The target is a bacterial polymerase nucleotidyl transferase domain-containing protein.

Target sequence: MLAEIPNLDIDEAALRAFCEKWGVAELAVFGSVLRDDFGPESDVDFLVTYRGRSPSYFDWLDMRQELSDLIGRRVDLAQRSEIERDQNWIRRRHILESARRVYATAA

Starting minibinder: SIERRLDAIIARLEGRDPDDRRFARLLERVVDLIKEGRGHEPEFSRAAAEMVAMAADDPELQRAIVLLRAFYRLARQ

Backbone model:
Amino acid sequence: MLAEIPNLDIDEAALRAFCEKWGVAELAVFGSVLRDDFGPESDVDFLVTYRGRSPSYFDWLDMRQELSDLIGRRVDLAQRSEIERDQNWIRRRHILESARRVYATAA
Amino acid sequence: SIERRLDAIIARLEGRDPDDRRFARLLERVVDLIKEGRGHEPEFSRAAAEMVAMAADDPELQRAIVLLRAFYRLARQ
């Protein structure tokens, strides 16, 4: 079941279209957007899993900007597989355990 | 055409200082990779990221990046 995030007002149809366009299998949020200290200037941190190949650097720049336009805030996009390989096990565990899924492709 | 404009930028930068020549070589390499459909290779992303970093405070190089990204988008369609 996909999480509803009180600090985010996301157009679900637009988010679905975005994820389908960019080949996203799963999208989650983590960090301050999940906390009470989230404010007007806070960025939104996303954790992404792709269905196929990850985007090139130029595609990633376009993707990040499109998501930012959709959310209305600056965003950061981190690939889940990169976090899973992060040698900082404290950061890895915190991000992966706290992330809340906002999109998943149907199997 | 966008490709012709990129070739002209490459030629202009190759006639300048060493930093501009390095950017021109990266630009030429990335253009070739785009034309070959190799945008998914790690070399592409490393070169593209280096170019963006080099252009951070240089409006002329920033404009070249904008044009290069437009070329990339067109090639992907």

Every verdict on binding, like every structure described, comes from prediction rather than measurement.

## Variant 1: Ala49Asn and Tyr72Trp

Binder Ala49, in helix 3, touched target Tyr57. Binder Tyr72, in helix 4, hydrogen-bonded to target Ser56 and Asp59 and lay against Phe58. With both replaced, the modelled interface deteriorated, and the starting design stayed the incumbent. Asn49 gained a hydrogen bond to target Tyr57, but Trp72 lost the one to Ser56. Binder Ser45 also let go of target Tyr57, and binder Phe44 of Ser56. The losses may have outweighed the gain, though neither substitution was isolated.

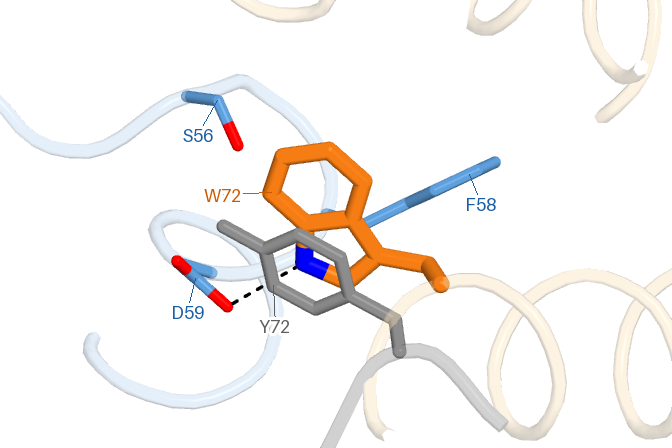
Tyr72Trp beside target Ser56, Phe58 and Asp59, with the old side chain gray, the new one orange and target residues blue. Throughout, dashed lines are the polar contacts of just the one model drawn; the text counts only contacts that most of the models share.

## Variant 2: His40Tyr and Ser45Trp

His40, in a binder loop, touched target Arg53, while Ser45 in helix 3 hydrogen-bonded to the backbone of target Tyr57. The predicted effect was positive, and this became the incumbent. Tyr40 reached target Arg53, Pro55 and Ser56, and Trp45 covered target Ser56, Tyr57 and Trp60. Together, the larger rings probably buried enough surface to repay the lost hydrogen bond.

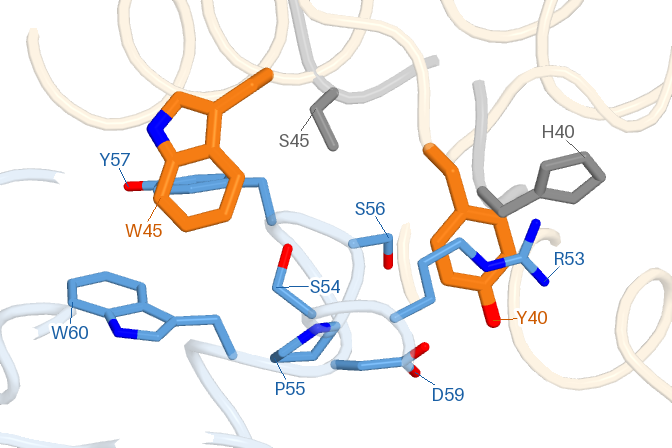
His40Tyr and Ser45Trp with target Arg53, Pro55, Ser56, Tyr57 and Trp60.

## Variant 3: Trp45Ile and Ala48Ile

In binder helix 3, Trp45 spanned target Ser56, Tyr57 and Trp60, and Ala48 sat against target Tyr57 and Phe58. The pair was computed to be strongly unfavorable. No reliable binding pose emerged, so lost aromatic surface and crowding at position 48 are only possible explanations.

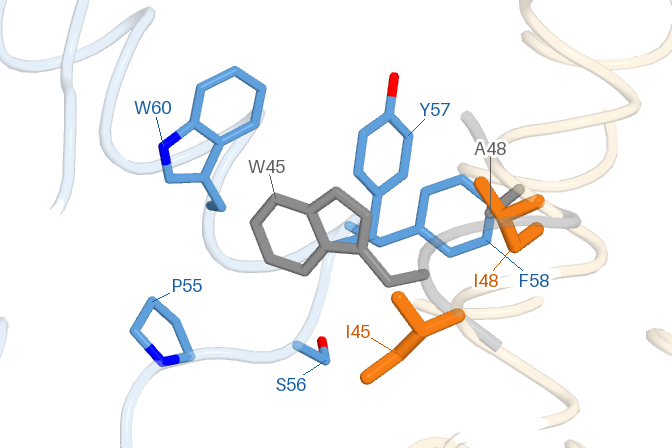
Trp45Ile and Ala48Ile near target Ser56, Tyr57, Phe58 and Trp60.

## Variant 4: Arg69Tyr

Arg69, in binder helix 4, lay along target Phe58 and Leu61 and formed a salt bridge with Asp62. Tyrosine had a negative predicted effect. It touched Phe58 and hydrogen-bonded to Asp62 but missed Leu61, and binder Ala48 lost contact with Phe58. A neutral hydroxyl was probably a poor substitute for a positive charge beside the carboxylate.

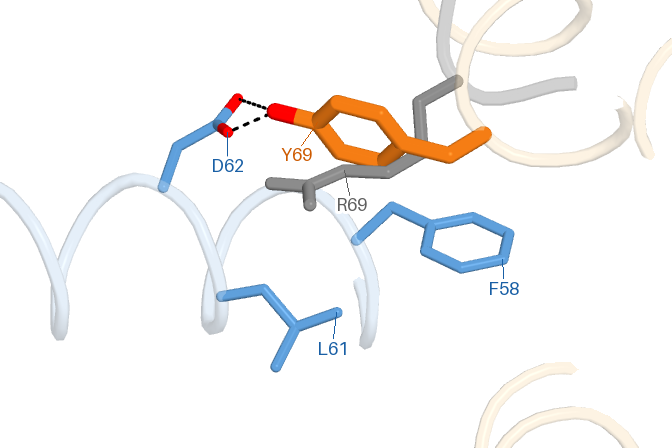
Arg69Tyr with target Phe58, Leu61 and Asp62.

## Variant 5: Tyr40Asp

The binder's loop tyrosine rested on target Arg53, Pro55 and Ser56. With aspartate there, the modelled interface deteriorated. Asp40 made a salt bridge to Arg53 but gave up Pro55 and Ser56, suggesting that coverage of this target loop mattered more than pairing its charge.

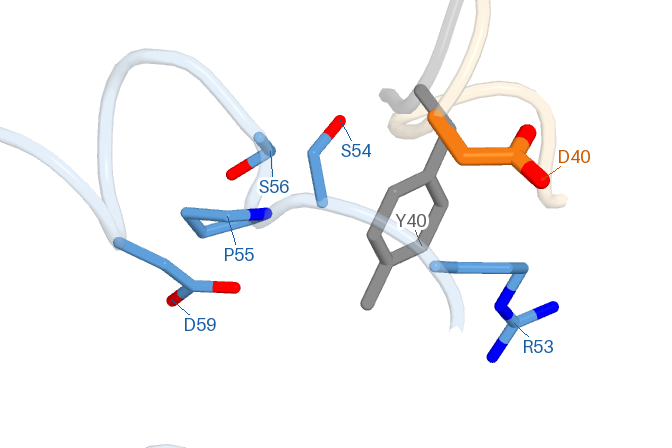
Tyr40Asp beside target Arg53, Pro55 and Ser56.

## Variant 6: Trp45Ile and Tyr72Phe

Binder Trp45 contacted target Ser56, Tyr57 and Trp60, while binder Tyr72 touched target Phe58 and hydrogen-bonded to Ser56 and Asp59. The predicted effect was sharply negative, and the binder could not be placed with confidence. Isoleucine offers less surface than tryptophan, and phenylalanine lacks tyrosine's hydroxyl, so either or both could be responsible.

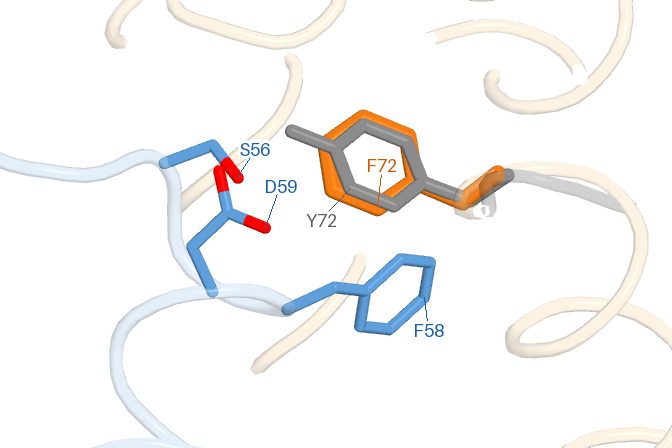
Tyr72Phe laid onto the incumbent's pose, with target Ser56, Phe58 and Asp59.

## Variant 7: Leu68Phe and Arg69Leu

These neighbors in binder helix 4 both touched target Phe58, and Arg69 also engaged target Leu61 and Asp62. The modelled interface deteriorated greatly, leaving no dependable pose to inspect. Leucine cannot form the salt bridge, and phenylalanine may have crowded Phe58, but their effects cannot be separated.

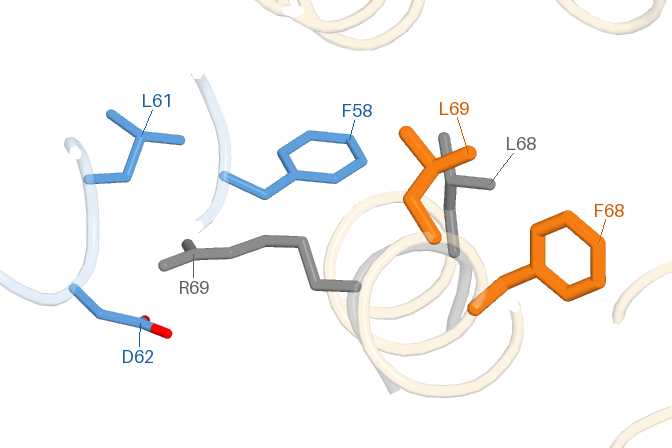
Leu68Phe and Arg69Leu laid onto the incumbent's pose, with target Phe58, Leu61 and Asp62.

## Variant 8: Gly39Glu

Gly39, in the binder loop, only grazed target Ser56. Glutamate was computed to be favorable, making this variant the new incumbent. Its side chain settled against Ser56 with no salt bridge seen, so the benefit plausibly came from added contact or a less flexible loop.

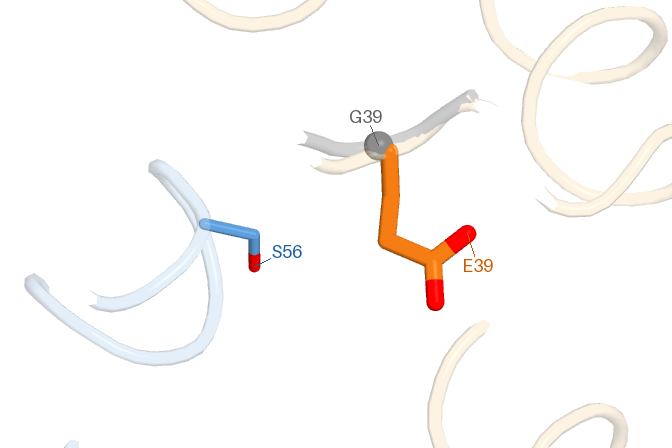
Gly39Glu next to target Ser56.

## Variant 9: Ala53Arg and Leu67Val

Neither binder Ala53 in helix 3 nor Leu67 in helix 4 had a lasting contact with the target. The predicted effect was neutral, and the incumbent stood. Both replacements also stayed clear of the target, which likely explains the indifference.

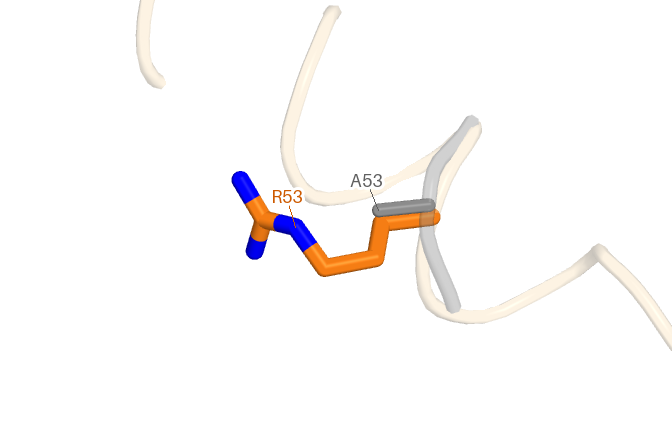
Ala53Arg on the binder, with no target residue close enough to draw.

## Variant 10: Tyr40Ser and Arg69Leu

Binder Tyr40 covered target Arg53, Pro55 and Ser56, while binder Arg69 met target Phe58, Leu61 and Asp62. Replacing both was computed to be highly unfavorable. No trustworthy pose resulted, perhaps because removing a ring and a charge weakened two parts of the interface at once.

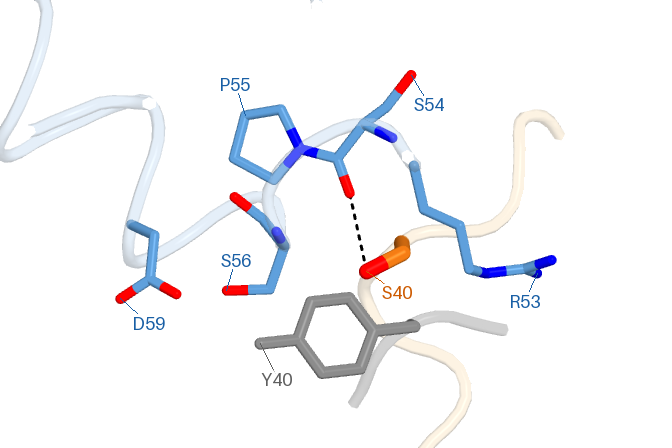
Tyr40Ser near target Arg53, Pro55 and Ser56.

## Variant 11: Arg69Tyr with Glu39 present

Binder Arg69, with its contacts to target Phe58 and Leu61 and its bridge to Asp62, was now replaced in the newer incumbent. Again the predicted effect was negative. Tyr69 lost Leu61 and traded the salt bridge for a hydrogen bond, as before. A new contact between binder Phe44 and target Tyr57 apparently did not compensate.

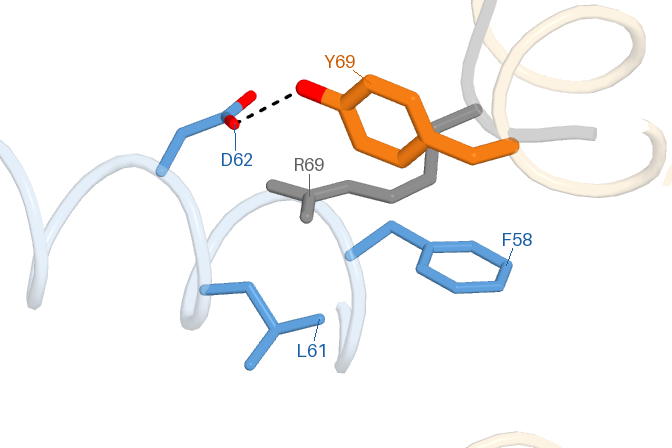
Arg69Tyr beside target Phe58, Leu61 and Asp62.

## Variant 12: Arg73Lys

Arg73, in binder helix 4, also formed a salt bridge with target Asp62. The modelled interface held about level, and lysine was not adopted. Lys73 merely brushed Asp62, so this bridge seems dispensable, perhaps because binder Arg69 already paired with that carboxylate.

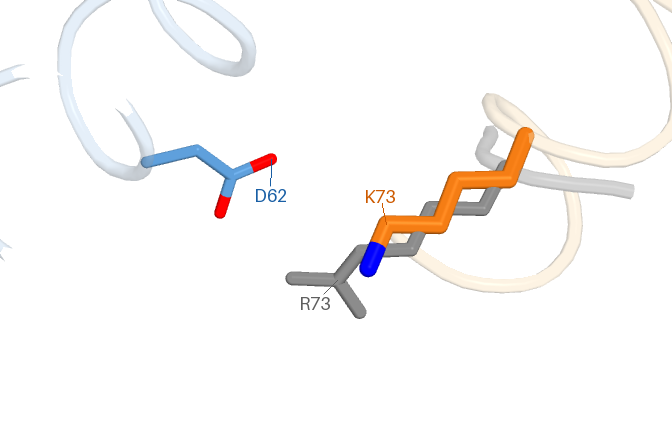
Arg73Lys with target Asp62.

## Variant 13: Arg76Ser

Near the end of binder helix 4, Arg76 made a salt bridge to target Asp59. Serine was computed to make little difference and was not kept. It had no persistent target contact, which suggests that the bridge contributed little, as is common for ion pairs exposed to water.

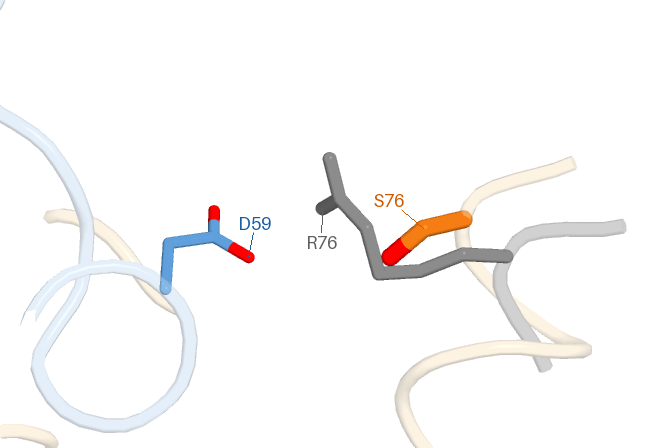
Arg76Ser with target Asp59.

## Variant 14: Glu14Arg

Glu14, in binder helix 1, made no stable contact with the target. Reversing its charge left the prediction essentially unchanged and the incumbent in place. Arg14 found no partner on the target either, presumably being too far away.

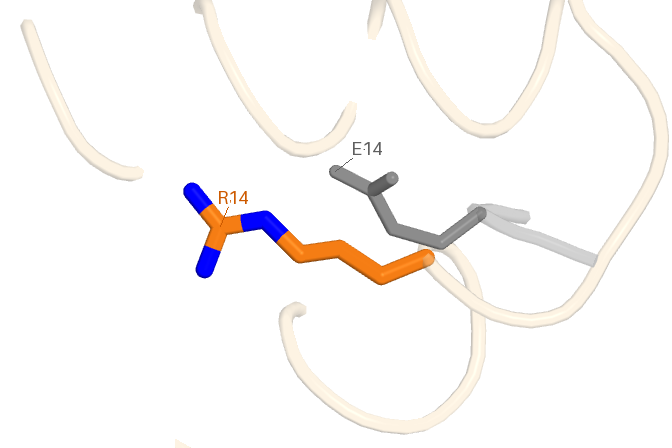
Glu14Arg, with no target residue near enough to show.

## Variant 15: Tyr40Ile and Arg73His

Binder Tyr40 lay across target Arg53, Pro55 and Ser56, and binder Arg73 paired with target Asp62. The predicted effect was strongly negative. Ile40 retained only Arg53, while His73 hydrogen-bonded to Asp62. Reduced loop coverage would fit the Tyr40Asp result, although histidine may share the blame.

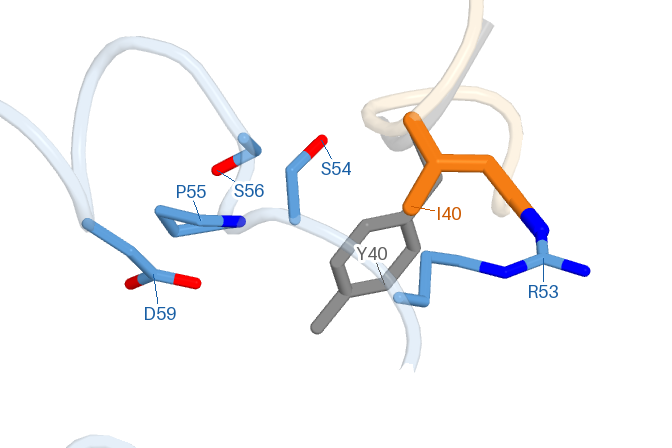
Tyr40Ile beside target Arg53, Pro55 and Ser56.

## Variant 16: Tyr72Leu and Arg73Pro

In binder helix 4, Tyr72 engaged target Ser56, Phe58 and Asp59, and Arg73 bridged to target Asp62. With these substitutions the modelled interface deteriorated severely. Leu72 scarcely reached Ser56, and Pro73 held no target contact. Binder Arg69 lost target Leu61 and gained a hydrogen bond to the backbone of Phe58, a residue that binder Ile65 now touched too. The missing tyrosine contacts and proline's tendency to disrupt helices are both plausible causes.

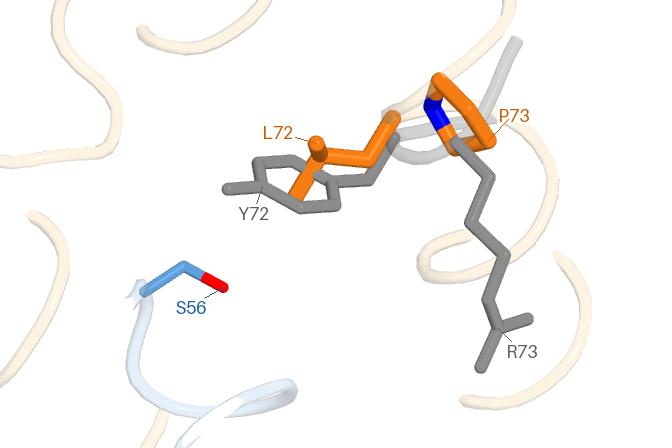
Tyr72Leu and Arg73Pro near target Ser56, with the old binder laid onto the new pose.

## Variant 17: Ala48Val

Ala48, in binder helix 3, nestled against target Tyr57 and Phe58. Valine was computed to be unfavorable and was dropped. It touched the same residues, so the contacts do not explain the result. A branched side chain may fit this space, or the helix, less comfortably.

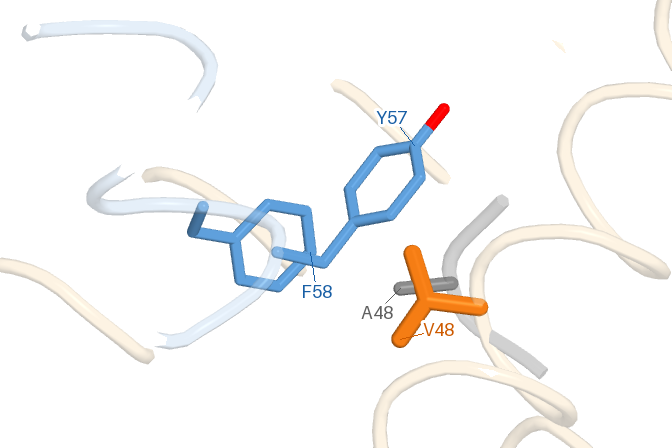
Ala48Val against target Tyr57 and Phe58.

## The final design

The best design was variant 8, carrying Gly39Glu, His40Tyr and Ser45Trp. Its modelled interface was confidently predicted and greatly improved over the start.

Final sequence: SIERRLDAIIARLEGRDPDDRRFARLLERVVDLIKEGREYEPEFWRAAAEMVAMAADDPELQRAIVLLRAFYRLARQ

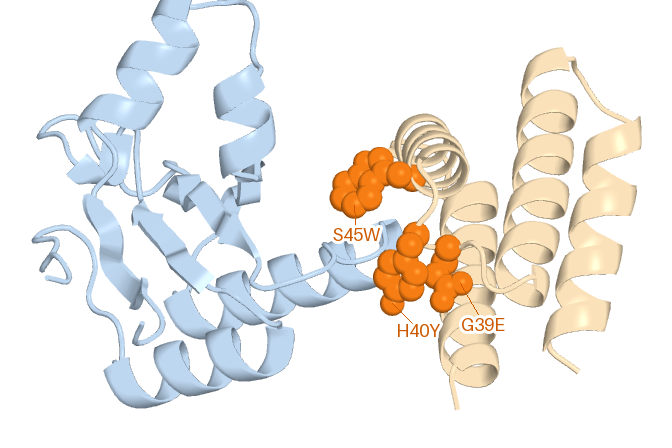
The final complex, with the target pale blue, the binder pale orange and side chains that differ from the start as orange spheres.

## What this target wants

The predictions favor broad coverage of the target loop from Arg53 to Ser56 and the adjoining aromatics Tyr57, Phe58 and Trp60. On the binder, that means large rings at 40 and 45 (tyrosine and tryptophan, introduced together), glutamate rather than glycine at 39, and a small alanine at 48. Binder Val30, Phe44, Ala49, Val52 and Leu68 complete the nonpolar surface around target Tyr57 and Phe58.

In binder helix 4, they favor side chains that combine nonpolar contact with a polar bond: Arg69 toward target Asp62 and, on evidence from paired substitutions only, Tyr72 toward target Ser56 and Asp59. Lysine at binder position 73, serine at 76 and the substitutions away from the interface were tolerated.

The predictions argue against shrinking binder Tyr40, even to gain a salt bridge, removing the charge at 69, or enlarging Ala48. Every pair that replaced Trp45 or Tyr72 was also computed to be unfavorable, including the one that put proline into helix 4.